Designing an antibody Fv against C. elegans LAMTOR2

Our target was the Caenorhabditis elegans homolog of LAMTOR2, a subunit of the Ragulator complex. The site was a largely helical surface formed by segments near the two ends of its chain. Every structure and every effect on binding here was computed, not measured.

Target sequence: MLKQKALVDVLGQVNTSGVDGSWLFNKEGLLLAYVGSEQKAVASNVSSALIASVWAALERRANDLKETILVLENGVIGCTLVARTMLLAVKADKSADLGMVRAKLHTLAAYLEQPILSISHDLG

Starting Fv: VH: QVQLQESGPGLVKPSQTLSLTCSFSGFSSSDDVMDLGWIRQPSGKGLEWLAYILFLGFTRYNPSLKSRLTISKDTSKNQVSLKITSVTAADTAVYFCARPQLFRIQYWGQGTLVTVSS VL: DIQMTQSTSSLSASVGDRVTITCRASQRIDNELAWYQQKPGKAVKLLIYYANELQSGVPSRFSGSGSGTDYTLTISSLQQEDFATYFCQQGNPKSPTFGQGTKLEIK

Folding the sequences together gives this model.
Amino acid sequence: MLKQKALVDVLGQVNTSGVDGSWLFNKEGLLLAYVGSEQKAVASNVSSALIASVWAALERRANDLKETILVLENGVIGCTLVARTMLLAVKADKSADLGMVRAKLHTLAAYLEQPILSISHDLG
Amino acid sequence: QVQLQESGPGLVKPSQTLSLTCSFSGFSSSDDVMDLGWIRQPSGKGLEWLAYILFLGFTRYNPSLKSRLTISKDTSKNQVSLKITSVTAADTAVYFCARPQLFRIQYWGQGTLVTVSS
Amino acid sequence: DIQMTQSTSSLSASVGDRVTITCRASQRIDNELAWYQQKPGKAVKLLIYYANELQSGVPSRFSGSGSGTDYTLTISSLQQEDFATYFCQQGNPKSPTFGQGTKLEIK
């Protein structure tokens, strides 16, 4: 069973060095966990629903979409697929290195793969 | 504040099973949140990762040793245990309990020496 | 598995020196690298994680750099307490591995 507190702890571990938000959500945008500043998310109009909508649009154009980077006026968002069922996103400000953002995203997704697969079996 | 303390037998004979225990304290959340594991260091040599037990009880083992290793967590005692079967002199080392995070191993025990000898 | 190589097993230096310790990964690791300090009879101490992020409480004379396969730990002005063995580690969700260590000795 996947606990909210465990997800929040793991997501929070990437929120350093200019990263200010982390989301785990399904492809419809339904949020499973979030760590970060709600004020910064609201100020930049970023939500799991918005990211999921952008992912869906891009996925229709690309077979087997694995990762996307959204460049914002005040920062970037990296988003990747976890266990084919969930989306993981990380938001960083302008000061953050894009390579660092992508690497944090990849590491966090790899860590979550097995836990998310275990709940997918329960649901599927 | 997380604290880790290893306990081991000191001396083990070849072919026996080595059993190690790590007592931990300072949990800020449920016991299923904390990743824990074991790393060893033979005398004068580098560090070798052995096993992690991750949140939700998922385990990962060093592939070169996987057939001989078992890691488990006893939440009622706040302990993580490692067993190594069929030990040889090559298993003589200082054994460290550790708490890994995604990008680092911030918390280490002091280590416990285990010697495999007749 | 990713092998981590520290080609230098020992270095001699004096207090005040600038010291650089290197570590090479057998394949790209995307800055998933940590540096540790080990002294006899003491717990292992984390210095740097994610290649260049300084752990809280570690003096600012320590810094990390590098990318891809090649990484360095730099001590900008060596202090008496910095004589120790230093290990790199590739960060892992699957299989962490460590360098062999570089012993920093007083000249």

I'll mark the binder's heavy and light chains with H: and L:, and leave target residues unprefixed. Numbering is sequential along each chain, with no antibody scheme applied.

Step 1. We began with L:D30E/L:N31M in CDR-L1, where the aspartate only grazed A103 and the asparagine had no lasting contact. The pair helped predicted binding slightly and became the current lead. L:E30 still brushed A103, and L:M31 just reached D97. Such faint contacts explained little, and neither mutation could be credited alone.

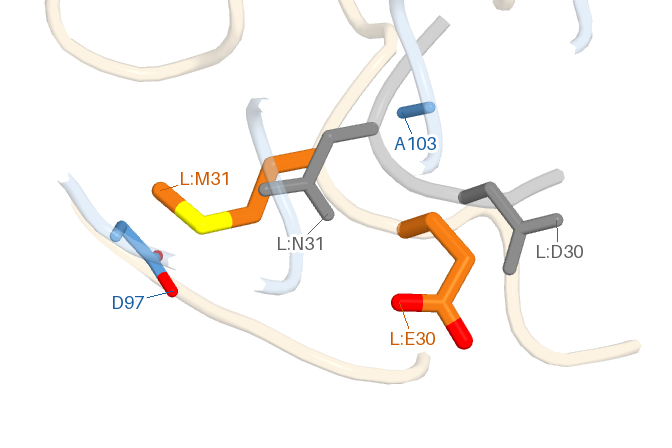
L:D30E/L:N31M near D97 and A103, with old side chains in gray, new ones in orange and target residues in blue. Only one of the repeated predictions is pictured each time, with dashes for its possible hydrogen bonds; only those that persist from model to model count as bonds in the text.

Step 2. Next door, L:E32K replaced a glutamate that lay against A103 and hydrogen-bonded to T107. The variant was predicted to bind about as well, so the lead stood. Lysine also bonded to T107, which may be why the charge reversal was tolerated.

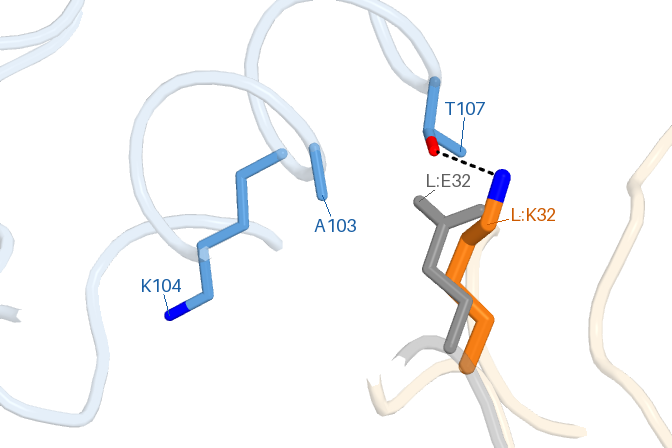
L:E32K beside A103, K104 and T107.

Step 3. In CDR-H2, H:F58T removed a ring resting on Q114 and P115. Computed binding was essentially flat, and phenylalanine stayed. Threonine touched the same two residues, suggesting that this contact did not require an aromatic ring.

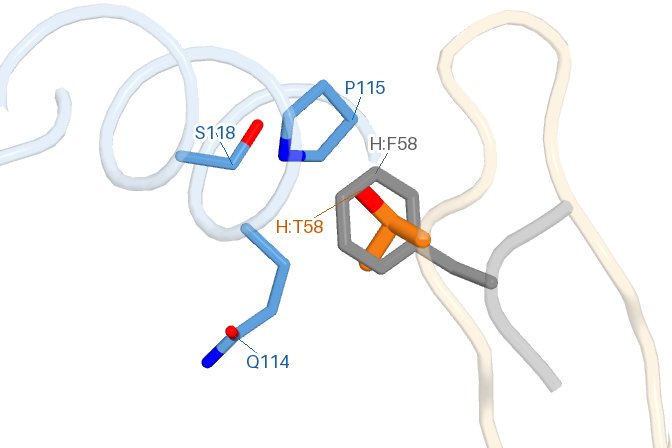
H:F58T with Q114, P115 and S118.

Step 4. H:L102M changed a CDR-H3 leucine that touched Q13, L108 and Y111, with a backbone hydrogen bond to Q13. Against the current lead, it lost on predicted affinity and was dropped. Methionine kept that bond but traded packing against Q13 for T107, and the binder shifted. The branched leucine probably seated the loop better.

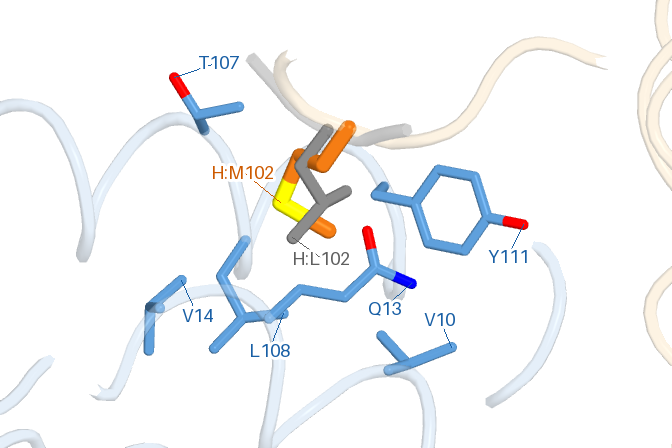
H:L102M among Q13, T107, L108 and Y111.

Step 5. Back in CDR-H2, H:L56Q replaced a leucine whose only partner was L2. It helped modelled binding greatly and gave us a new lead. Glutamine lay against L2 and K3 and hydrogen-bonded to the backbone of M1 and K3. Its amide likely secured the target's N-terminus through polar groups that a leucine side chain cannot satisfy.

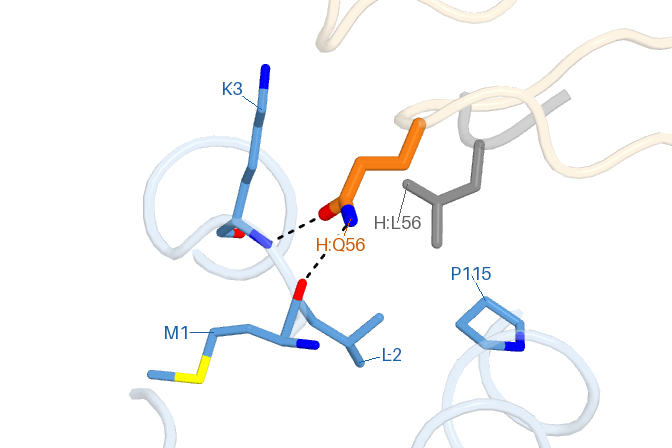
H:L56Q beside M1, L2 and K3.

Step 6. H:F55W enlarged the neighboring ring, which sat against A6, Y111 and P115. The variant was predicted to bind worse and was set aside. Tryptophan kept A6 and P115 and hydrogen-bonded to Y111, but the salt bridge from H:D32 to K3 disappeared. The extra bulk may have disturbed the surrounding fit.

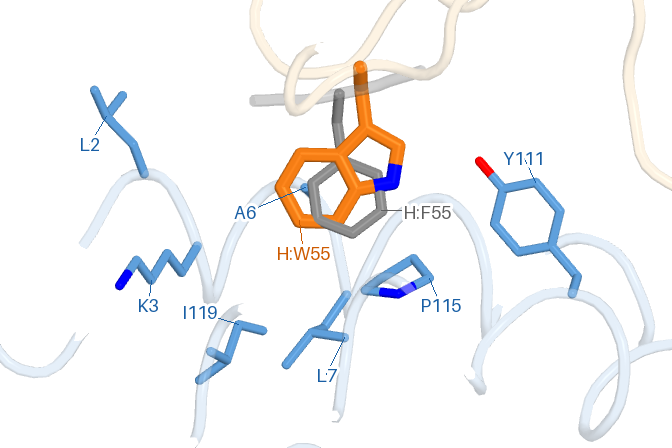
H:F55W with K3, A6, Y111 and P115.

Step 7. H:F103D put a charge in CDR-H3, where phenylalanine had contacted V14, K104 and T107. Predicted binding was up, and this became the current lead. Aspartate touched only T107, so its own contacts did not explain the gain. Perhaps a small acidic residue suited the neighborhood of K104, or let other loops settle.

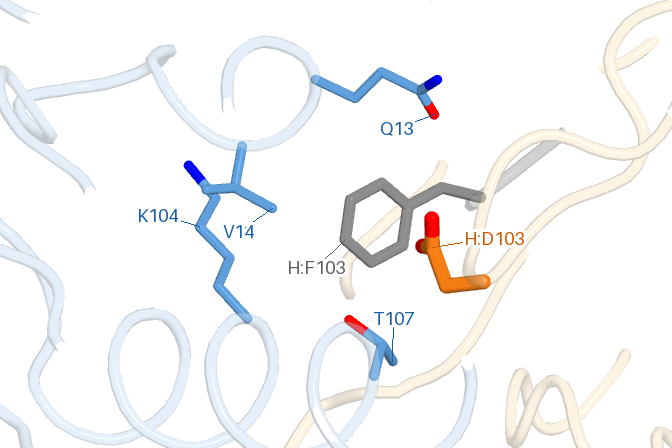
H:F103D near V14, K104 and T107.

Step 8. L:E32K returned on this lead, where the glutamate touched A103 and T107 and hydrogen-bonded to H106. It roughly tied on predicted affinity and was not kept. Lysine lay along all three without that bond, so packing seemed to matter more here than charge.

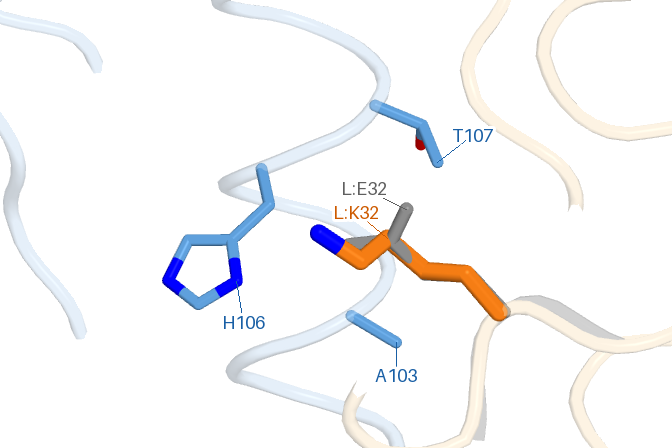
L:E32K alongside A103, H106 and T107.

Step 9. H:F55W also returned, with the phenylalanine now touching L2 as well as A6, Y111 and P115. It hurt predicted binding, and the lead held. Tryptophan reached V10 but left P115, while H:Q56 lost its bond to M1. Again, the larger ring appeared to unsettle its neighbors.

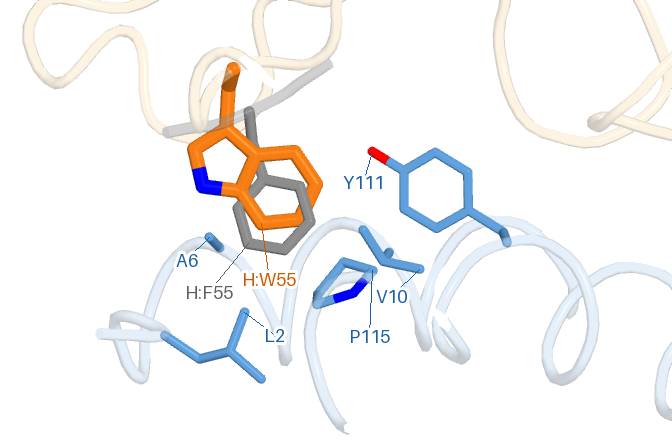
H:F55W among L2, A6, V10, Y111 and P115.

Step 10. L:E30M removed a CDR-L1 glutamate that by now formed a salt bridge with R102. In the model, the variant bound much the same, so glutamate remained. Methionine rested against R102, A103 and H106, and that packing plausibly made up for the lost charge pair.

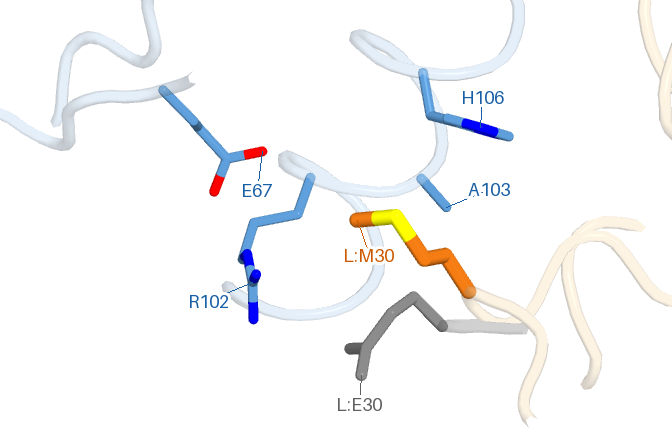
L:E30M near R102, A103 and H106.

Step 11. In CDR-H3, H:R104H replaced an arginine that only skimmed Q13. Expected binding was about flat, leaving the lead unchanged. Histidine found no consistent partner, as one might expect of a position at the fringe of the interface.

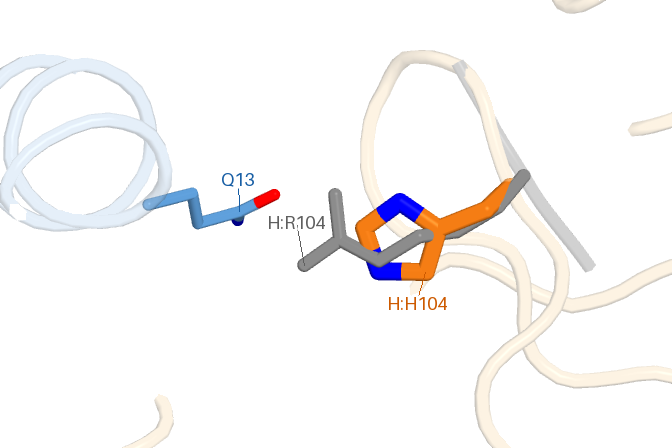
H:R104H shown with Q13.

Step 12. L:K94Y changed a CDR-L3 lysine that touched A110 and formed a salt bridge with E113. The variant lost to the current lead on computed affinity and was discarded. Tyrosine kept only the A110 contact, which pointed to the missing charge pair as the likely cost.

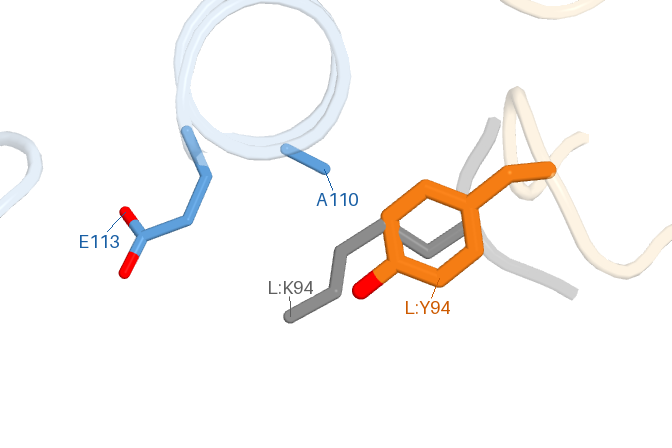
L:K94Y beside A110 and E113.

Step 13. H:F55M put a flexible chain in place of the ring contacting L2, A6, Y111 and P115. It neither clearly helped nor hurt predicted binding, and phenylalanine stayed. Methionine gave up L2, kept the rest and added a backbone hydrogen bond to Y111. A hydrophobic residue of moderate size apparently sufficed.

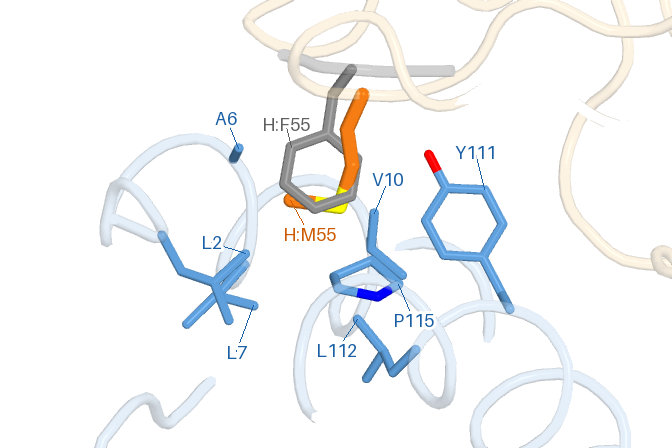
H:F55M with L2, A6, Y111 and P115.

Step 14. In CDR-H1, H:D32S removed an aspartate now salt-bridged to K5. The variant was modelled as binding about equally and was not adopted. Serine touched K5 and D9, with a backbone hydrogen bond to D9, which may have offset the lost bridge.

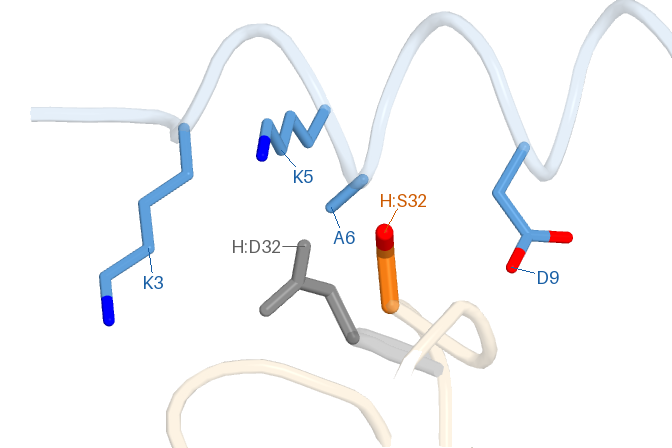
H:D32S near K3, K5, A6 and D9.

Step 15. L:E30Y swapped the glutamate paired with R102 for an aromatic residue. Predicted binding was roughly level, so the lead carried on. Like methionine before it, tyrosine lay against R102, A103 and H106, again suggesting that packing could stand in for this salt bridge.

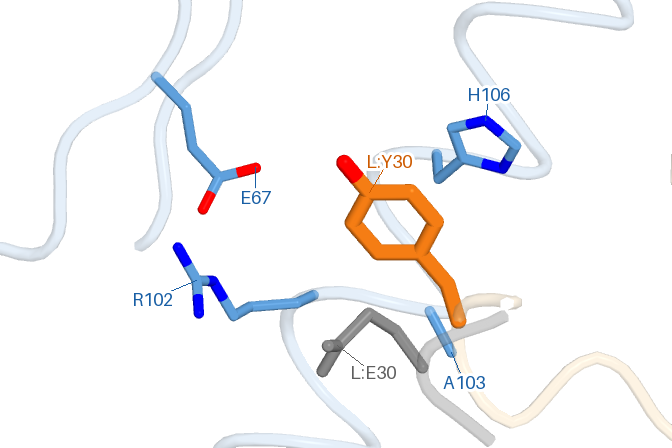
L:E30Y beside R102, A103 and H106.

Step 16. H:D35F replaced a CDR-H1 aspartate that sat against Y111 and hydrogen-bonded to it. Against the current lead, it lost heavily on predicted affinity and was rejected. Phenylalanine made no stable target contact, and the binder moved to a different pose. Losing the bond, adding bulk, or both probably disrupted the seat for Y111.

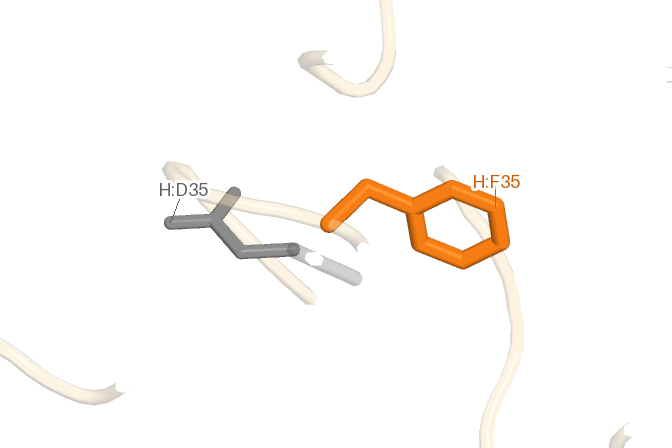
H:D35F with the old binder overlaid on the new pose, and no target residue near enough to draw.

Step 17. H:D103F/L:N52L restored phenylalanine where aspartate touched T107, and replaced a CDR-L2 asparagine that grazed D97. Together they hurt computed binding, and neither was kept. The ring again contacted V14, K104 and T107, while leucine had no regular partner. The loss agreed with step 7, though the leucine's share remained unknown.

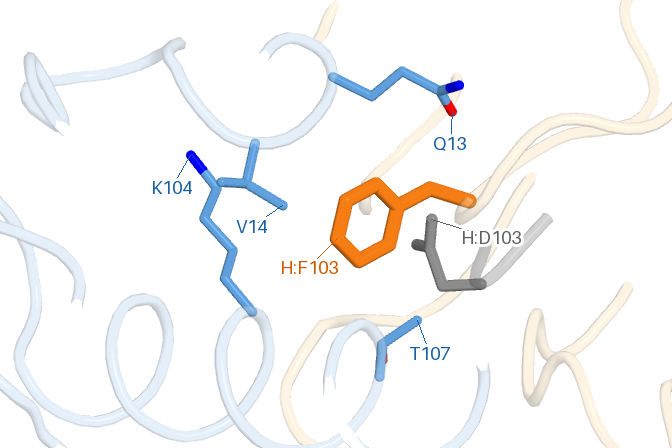
H:D103F among Q13, V14, K104 and T107.

Step 18. H:F55W/L:E32K changed both the ring against L2, A6, Y111 and P115 and the glutamate against A103, H106 and T107. The variant was predicted to bind about the same, and the lead stayed. Tryptophan touched L2 and A6 and hydrogen-bonded to Y111, while lysine kept the glutamate's neighbors. The contacts did not explain why tryptophan was tolerated only in this pairing.

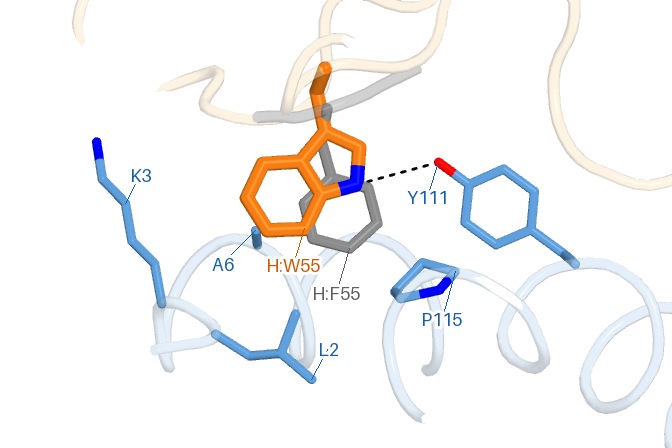
H:F55W near L2, A6, Y111 and P115.

The best design was therefore the lead from step 7, carrying H:L56Q/H:F103D/L:D30E/L:N31M. It was predicted to bind far better than the start, through a confidently modelled interface.

Final Fv: VH: QVQLQESGPGLVKPSQTLSLTCSFSGFSSSDDVMDLGWIRQPSGKGLEWLAYILFQGFTRYNPSLKSRLTISKDTSKNQVSLKITSVTAADTAVYFCARPQLDRIQYWGQGTLVTVSS VL: DIQMTQSTSSLSASVGDRVTITCRASQRIEMELAWYQQKPGKAVKLLIYYANELQSGVPSRFSGSGSGTDYTLTISSLQQEDFATYFCQQGNPKSPTFGQGTKLEIK

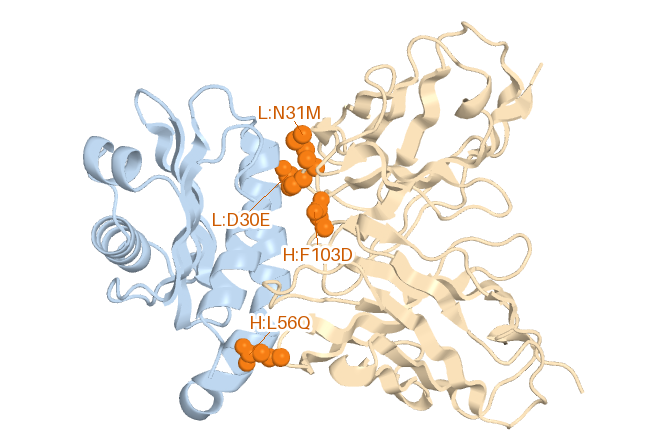
The whole final complex, with the target in pale blue, the binder in pale orange and side chains changed from the start as orange spheres.

So what did this target want? Around Y111, the predictions favored a small hydrogen-bonding residue at H:D35, a branched hydrophobic one at H:L102, and phenylalanine or methionine at position H:55. They strongly favored an amide at H:Q56 to engage the target's N-terminal backbone. They also preferred aspartate to phenylalanine at position H:103, and a positive charge at L:K94 opposite E113.

Positions L:30, L:32, H:32, H:58 and H:104 tolerated the single mutations tried, so not every modelled salt bridge needed preserving. What the predictions argued against was methionine at H:102, tyrosine at L:94, tryptophan on its own at H:55 and, above all, a bulky hydrophobic ring in place of the H:35 aspartate that held Y111.